The target is a polymerase beta nucleotidyltransferase domain-containing protein from Thermoprotei.

Target sequence: MRRGILERKELYDNIVRVLRESVRYDVLAIIVFGSSIYFGRGKDIDIIVVVSERLSHRDKIELEYKIKSFFLRRGIVLDVHVLDIFMFKENLRPGTFLCGLALGYEIIYAKDSIVEDKILCFLKKLSEEKYVFHNKYGTRNLAHHARITYKRKTSQKKLK

Starting minibinder sequence: RIKRFTIEYDGNTFDIVIDEDADDYDDDYYKRSESTYYDDDGNYYIVRASYDVRTGDLDVLIAEKKKQ

Here is the predicted structure of the unmutated complex.
Amino acid sequence: MRRGILERKELYDNIVRVLRESVRYDVLAIIVFGSSIYFGRGKDIDIIVVVSERLSHRDKIELEYKIKSFFLRRGIVLDVHVLDIFMFKENLRPGTFLCGLALGYEIIYAKDSIVEDKILCFLKKLSEEKYVFHNKYGTRNLAHHARITYKRKTSQKKLK
Amino acid sequence: RIKRFTIEYDGNTFDIVIDEDADDYDDDYYKRSESTYYDDDGNYYIVRASYDVRTGDLDVLIAEKKKQ
Repeated sequence: MRRGILERKELYDNIVRVLRESVRYDVLAIIVFGSSIYFGRGKDIDIIVVVSERLSHRDKIELEYKIKSFFLRRGIVLDVHVLDIFMFKENLRPGTFLCGLALGYEIIYAKDSIVEDKILCFLKKLSEEKYVFHNKYGTRNLAHHARITYKRKTSQKKLK
Repeated sequence: RIKRFTIEYDGNTFDIVIDEDADDYDDDYYKRSESTYYDDDGNYYIVRASYDVRTGDLDVLIAEKKKQ
């Protein structure tokens, strides 16, 4: 029985539904990444919510807290990153936390292909140089991971 | 406020200095640094770090460049 996969899909669908119903901004994409994706486990779910409107720092923080608090009261621990599209583009470069996308990600909602196309362009660029990623979990060949992730995602798009 | 970290990679020691109060990019949780480190053979490393002030986590990206 593949119970874990069904629970994950139901959880992602619930996250998408709640965010699309309660977030007053135009949501362009919702992305899951981090240890829950590349290790397949962990209590925290790292999500990125990309919106089209430019956000003040205060609005970004308030929304992140609101989303985190809502799901925490329901027993779900989210690490929430709300980015407007301009912040998102600016963070698609070497040395940012979005380098973690190279280790694996899932788009659980997208309005169109624009956000993922930017991610894929970024992964392509990362795969072309020698990058080593070091954090508390160890040291990884980021360029290699970026190439693997890029190939996986472009193969998925071909099947559609 | 200044945070200092030391990372060892490929026989090199990289010193990373983060200003927690810096206004870096449009994400106030992540403070960044970038430095270039040369070895004795003229090769160099571009060491970029991202520090999460909420968690204390440090992510380091090292770009290794060989002298042509």

All structures and binding effects described here, however plausible, are computed rather than measured.

What does R48E do to the starting design, the initial reference? The binder's Arg48, on strand 4, rests against the target's Pro94 and Gly95. With glutamate there, computed binding goes down, and the mutant is set aside. No reliable bound structure emerges, but a shorter, acidic side chain may cover this target loop less well.

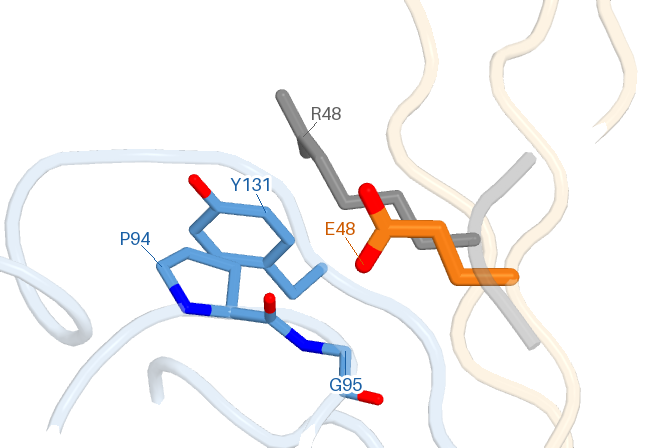
R48E beside the target's Pro94, Gly95 and Tyr131, with the old side chain in gray, the new one in orange and target residues in blue. Throughout, dashed lines are the polar contacts of just the one model drawn; the text follows the consensus of the predictions, so the two can differ.

How does L61M fare? Leu61, on binder strand 5, sits among the target's Pro94, Gly95, Tyr131, Phe133 and Leu142. The replacement is predicted to impair binding, so leucine stays. The mutant cannot be placed with confidence. Since methionine is also hydrophobic, this pocket probably selects for shape as well as a nonpolar surface.

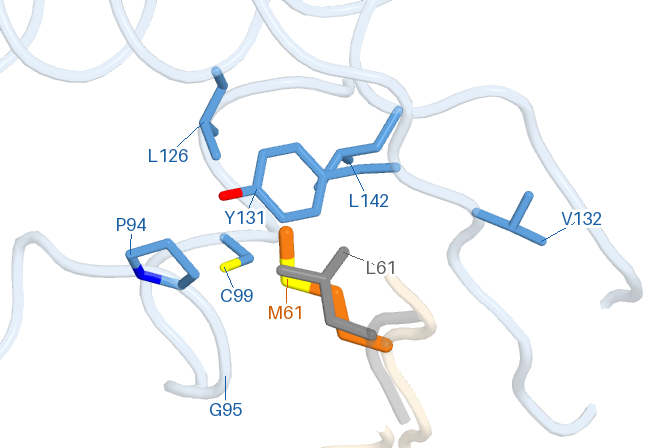
L61M among target residues including Pro94, Gly95, Tyr131 and Leu142.

What happens with D27L? The binder's loop residue Asp27 only grazes the target's Lys60 and Phe97. Computed binding goes up, and this mutant becomes the reference. Leu27 lies against Phe97, whose aromatic ring is likely better served by a hydrocarbon neighbor than by a carboxylate that prefers water.

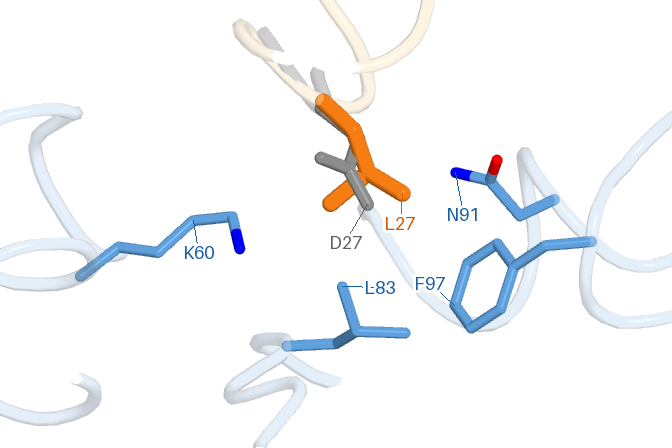
D27L with the target's Lys60, Leu83, Asn91 and Phe97.

What is the effect of K65F? Lys65, at the end of binder strand 5, forms a salt bridge with the target's Glu129. The result is a predicted loss, and the reference stands. Phe65 finds no lasting partner. The binder's Tyr29 and Arg48 also lose their packing against the target's Ile61 and Pro94, respectively, and binder Glu64 loses its backbone hydrogen bond to target Lys130. The salt bridge may help hold the strand's end in place.

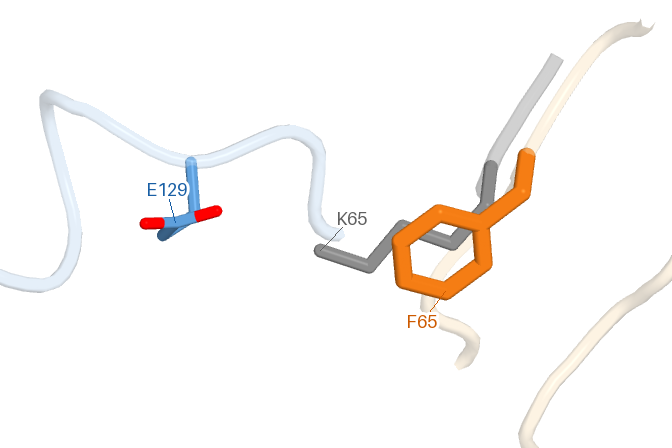
K65F next to the target's Glu129.

How does Y29K/L61H/K65H compare? The binder's Tyr29 touches target Ile61 and hydrogen-bonds to target Glu64, while its Leu61 fills the hydrophobic pocket and its Lys65 pairs with target Glu129. The combination is strongly disfavored by the calculation and is dropped. It yields no dependable pose. Polar histidine in the pocket and removal of the salt-bridging lysine are plausible causes, though their effects cannot be separated from that of Y29K.

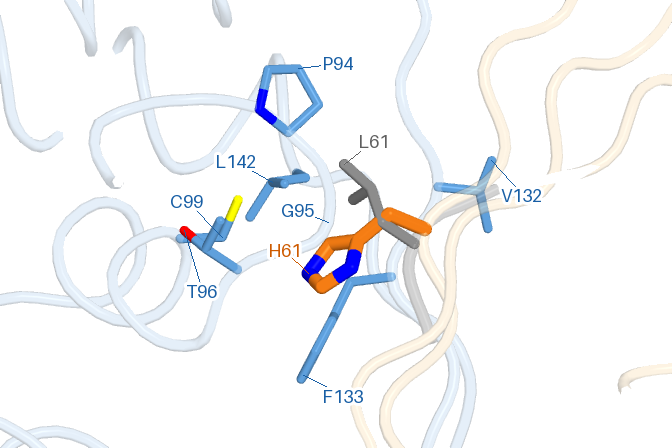
L61H among target residues including Pro94, Gly95, Phe133 and Leu142.

What comes of V60H? Val60, on binder strand 5, shares a backbone hydrogen bond with the target's His134. Histidine is expected to reduce affinity sharply, and valine is retained. The mutant's position on the target is uncertain. Histidine has the same backbone groups to offer, so the trouble presumably lies in fitting a larger, more polar side chain beside the paired strands.

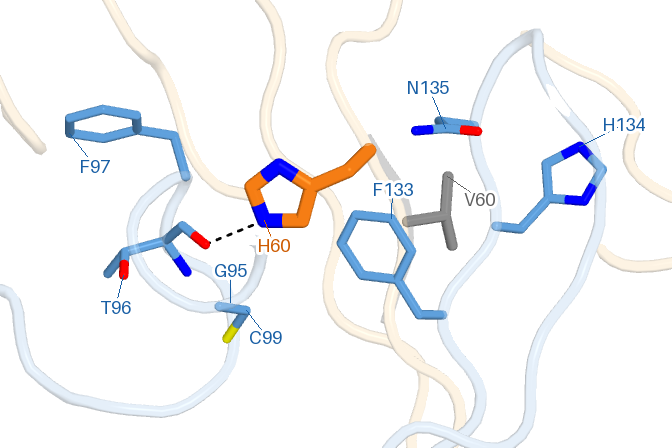
V60H with target residues including Phe97, Phe133 and His134.

What about A63L/E64Y/K65G? In the reference, binder Ala63 touches target Tyr131, binder Glu64 bonds to target Lys130 backbone to backbone, and binder Lys65 pairs with target Glu129. The predicted loss is large, and none of the replacements is kept. Without a trustworthy complex or a test of each alone, no single one can be blamed, although glycine both removes a charge and tends to destabilize strands.

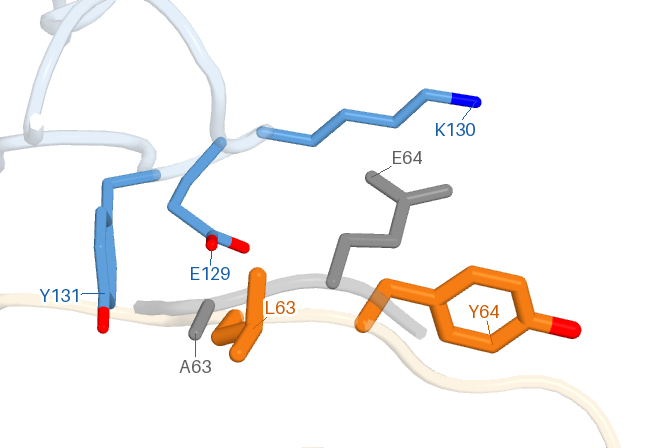
A63L/E64Y alongside the target's Glu129, Lys130 and Tyr131.

Where does Y9R leave the design? Tyr9, on binder strand 1, leans on the target's Val132. Computed binding is essentially unchanged, so the reference keeps tyrosine. Arg9 touches the same valine, suggesting that the hydrocarbon stretch of arginine can supply this contact about as well as a ring.

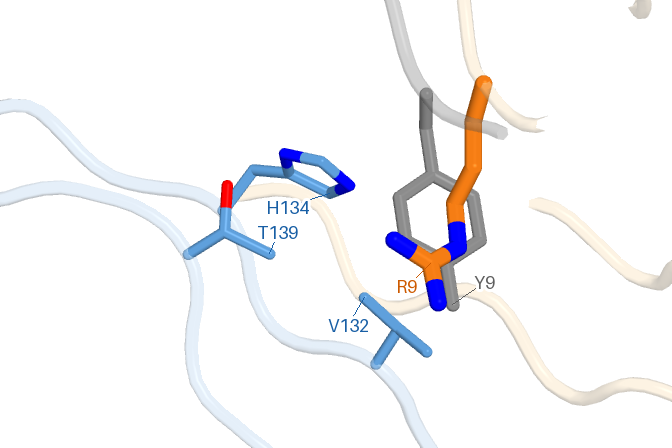
Y9R near the target's Val132, His134 and Thr139.

What does S50E do? Ser50, on binder strand 4, scarcely reaches the target's Gly95 and Phe97. The replacement is predicted to improve binding and joins the reference. Glu50 lies against the target's Thr96 and Phe97 and hydrogen-bonds to the Phe97 backbone, while binder Tyr29 gains a hydrogen bond to target Lys60. The longer side chain probably spans a gap that serine cannot, bringing an acceptor to the target's loop.

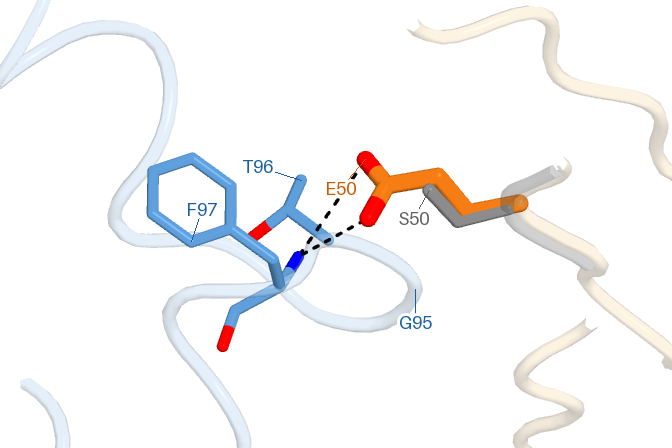
S50E beside the target's Gly95, Thr96 and Phe97.

How does D28L turn out? The binder's loop residue Asp28 both touches and hydrogen-bonds to the target's His57. The calculation has no clear preference, and aspartate remains. Leu28 still contacts His57 without the hydrogen bond, which may mean that this bond adds little or that nonpolar contact makes up for it.

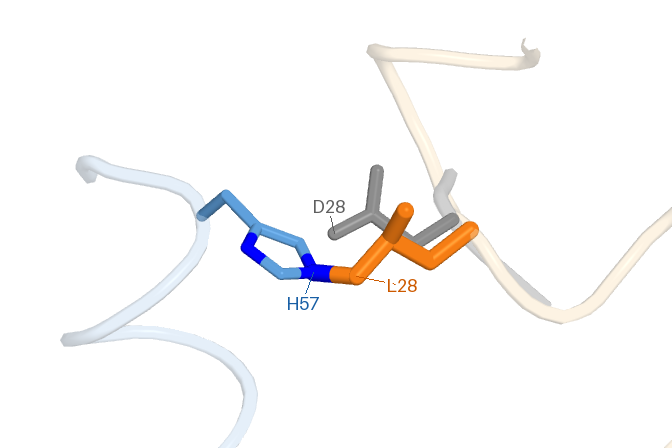
D28L next to the target's His57.

What follows from E50Y/D57N/E64Q? The binder's Glu50 engages target Thr96 and Phe97, and its Asp57 and Glu64 form salt bridges with target Lys136 and Lys130, respectively. Computed binding goes down steeply, leaving the reference as it is. No convincing bound arrangement is found. Removing these negative charges gives up the pairing with the target's lysines, and tyrosine may fit poorly against the loop, but each replacement's share is unknown.

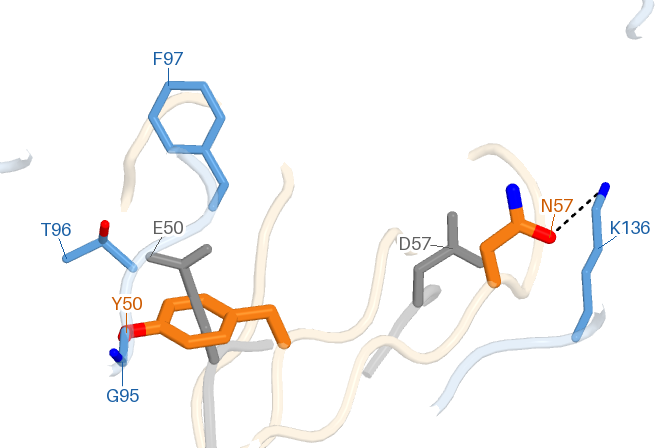
E50Y/D57N with the target's Gly95, Thr96, Phe97 and Lys136.

How does the design respond to Y29D? The binder's Tyr29 now hydrogen-bonds to the target's Lys60 and Glu64 and rests against its Lys60 and Ile61. Aspartate is expected to reduce affinity and is not adopted. Asp29 makes a salt bridge with Lys60 but also sits near the negative charge of target Glu64. That repulsion, together with the loss of the ring's packing, likely outweighs the new ion pair.

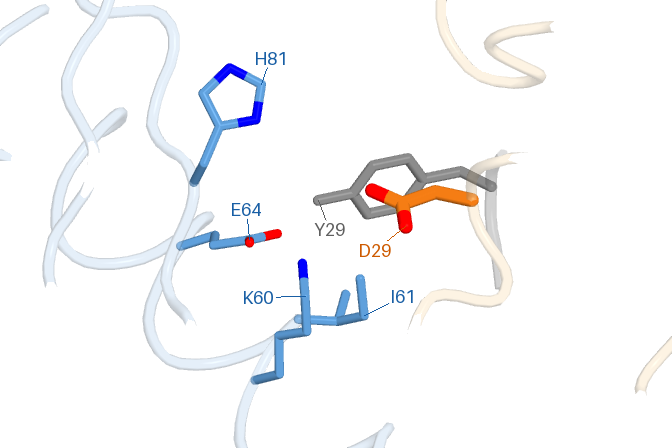
Y29D among the target's Lys60, Ile61, Glu64 and His81.

What is the result of D28K/Y30Q/E50F? Binder Asp28 contacts target His57, binder Tyr30 on strand 3 lies against target His81 and Phe97, and binder Glu50 bonds to the backbone of that phenylalanine. The mutant is predicted to impair binding severely and is discarded. Its placement is too uncertain to reveal new contacts. Disturbing Phe97's partners at positions 30 and 50 together could be responsible, though neither replacement is isolated here.

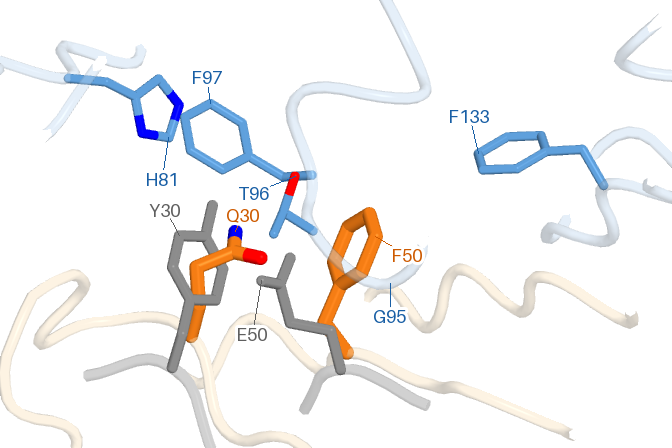
Y30Q/E50F with target residues including His81, Thr96 and Phe97.

What does A63Q bring? The binder's Ala63 offers only a methyl group to the target's Tyr131. There is a predicted gain, making this mutant the reference. Gln63 keeps the packing and adds a hydrogen bond to Tyr131, although binder Leu27 loses a contact with target Lys60. Glutamine probably suits this tyrosine because it can lie against the ring while also presenting a polar tip.

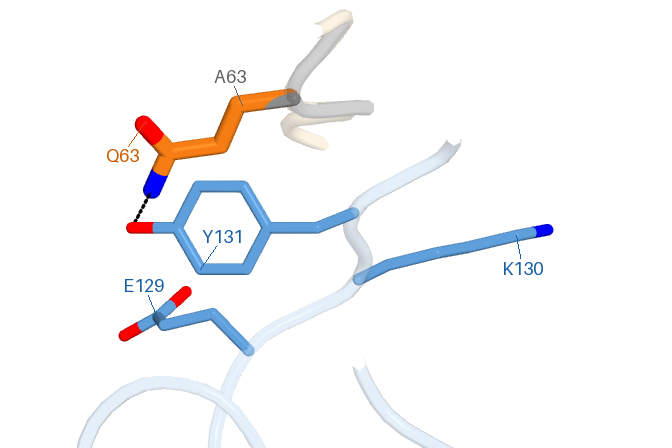
A63Q alongside the target's Glu129, Lys130 and Tyr131.

How does D26S/E64I/K66E fare? The binder's Asp26 sits near the similarly charged Glu90 of the target. Binder Glu64 meets target Lys130 through packing, a salt bridge and a backbone hydrogen bond, while binder Lys66 has no regular partner. The combination is expected to enhance affinity and is carried forward whole. Ser26 hydrogen-bonds to target Asn91, Ile64 preserves the backbone bond, and Glu66 takes over the salt bridge to Lys130. Relief of repulsion and isoleucine's preference for strands may both contribute, but the credit belongs to the set.

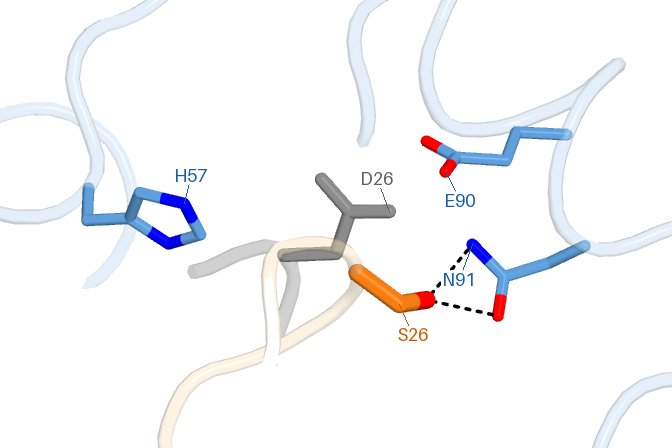
D26S near the target's His57, Glu90 and Asn91.

What happens with V60A? The binder's Val60 still pairs through its backbone with the target's His134. Computed binding holds about level, and the reference keeps valine. Ala60 maintains the backbone bond, though binder Ser26 loses its hydrogen bond to target Asn91. Taken with V60H, this suggests that the position tolerates a smaller side chain but not a bulky, polar one.

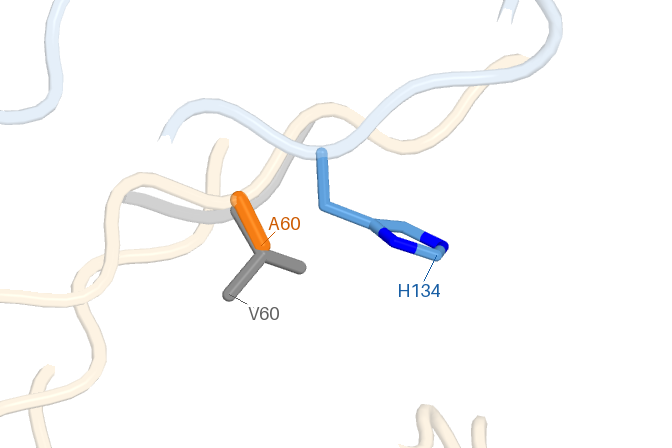
V60A opposite the target's His134.

What is the effect of D28E? In the current reference, binder Asp28 hydrogen-bonds to the target's His57 and touches both that residue and target Ile61. Neither a gain nor a loss is predicted, so aspartate stays. Glu28 makes no persistent contact with the target. As with D28L, the simplest reading is that this position's contacts contribute little.

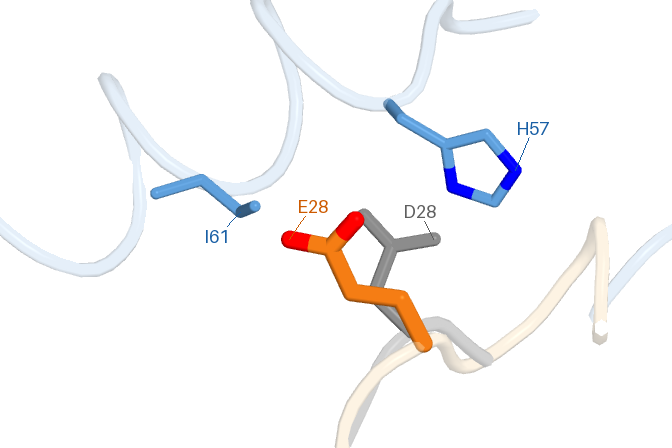
D28E with the target's His57 and Ile61.

How does L27F compare? The binder's Leu27 at this point lies against both Lys60 and Phe97 of the target. Expected affinity stays much the same, and leucine is retained. Phe27 keeps those neighbors and also reaches target Leu83 and Asn91, while binder Arg54 gains a salt bridge with target Asp79. The added contacts do not explain the level result; perhaps leucine already captures most of what this patch offers.

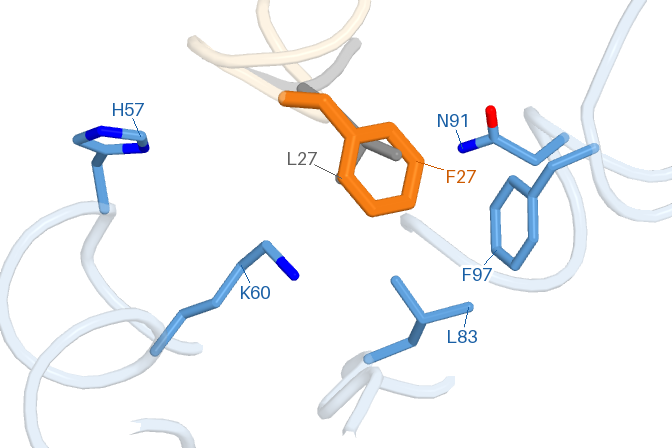
L27F among target residues including Lys60, Leu83, Asn91 and Phe97.

What comes of Q63V? The binder's Gln63 rests on the target's Tyr131 and hydrogen-bonds to it. Valine is heavily disfavored by the calculation, so glutamine remains. Val63 still touches Tyr131 but cannot make the side-chain hydrogen bond. Binder Ile62 gains packing against target Val132, yet the binder's Arg32, Arg48 and Glu50 lose theirs against the target's Thr96, Pro94 and Phe97, respectively. Alanine also lacks the hydrogen bond, so the size of the loss may partly reflect valine's branched shape shifting how the binder sits.

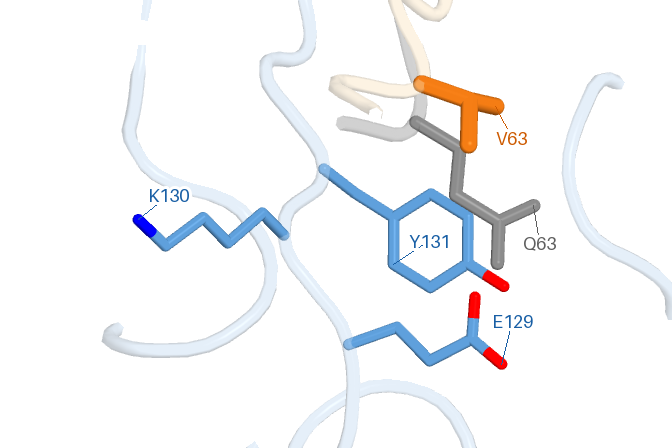
Q63V beside the target's Glu129, Lys130 and Tyr131.

Which design comes out best overall? It is the mutant carrying D26S/D27L/S50E/A63Q/E64I/K66E, with a large predicted gain over the start and a confidently modelled interface.

Final sequence: RIKRFTIEYDGNTFDIVIDEDADDYSLDYYKRSESTYYDDDGNYYIVRAEYDVRTGDLDVLIQIKEKQ

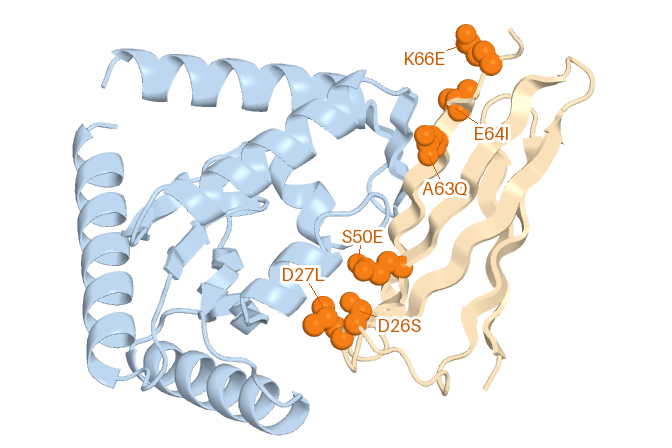
The whole final complex, with the target in pale blue, the binder in pale orange and the side chains that differ from the start as orange spheres.

What, then, does this target want from a binder? The predictions favor a strand that pairs with the target's own, the backbones of binder positions 60, 62 and 64 bonding to target His134, Val132 and Lys130. Along that binder strand they favor a small side chain at 60, leucine at 61 for the hydrophobic pocket, and glutamine at 63 to meet target Tyr131. Complementary charges flank the pairing, with the binder's Asp57, Lys65 and Glu66 facing the target's Lys136, Glu129 and Lys130.

Around the target loop from Pro94 to Phe97, the favored binder has arginine at 48, glutamate at 50 to reach the backbone, and leucine or phenylalanine at 27. It also retains Tyr30 and carries a neutral serine at 26, though both positions are tested only in combinations. Tyrosine at binder position 29 suits the mixed charges of target Lys60 and Glu64, while positions 9 and 28 tolerate the single replacements tried.

The calculations argue against acidic residues at binder positions 29 and 48, a bulky polar residue at 60, methionine at 61, valine at 63, and giving up the positive charge at 65.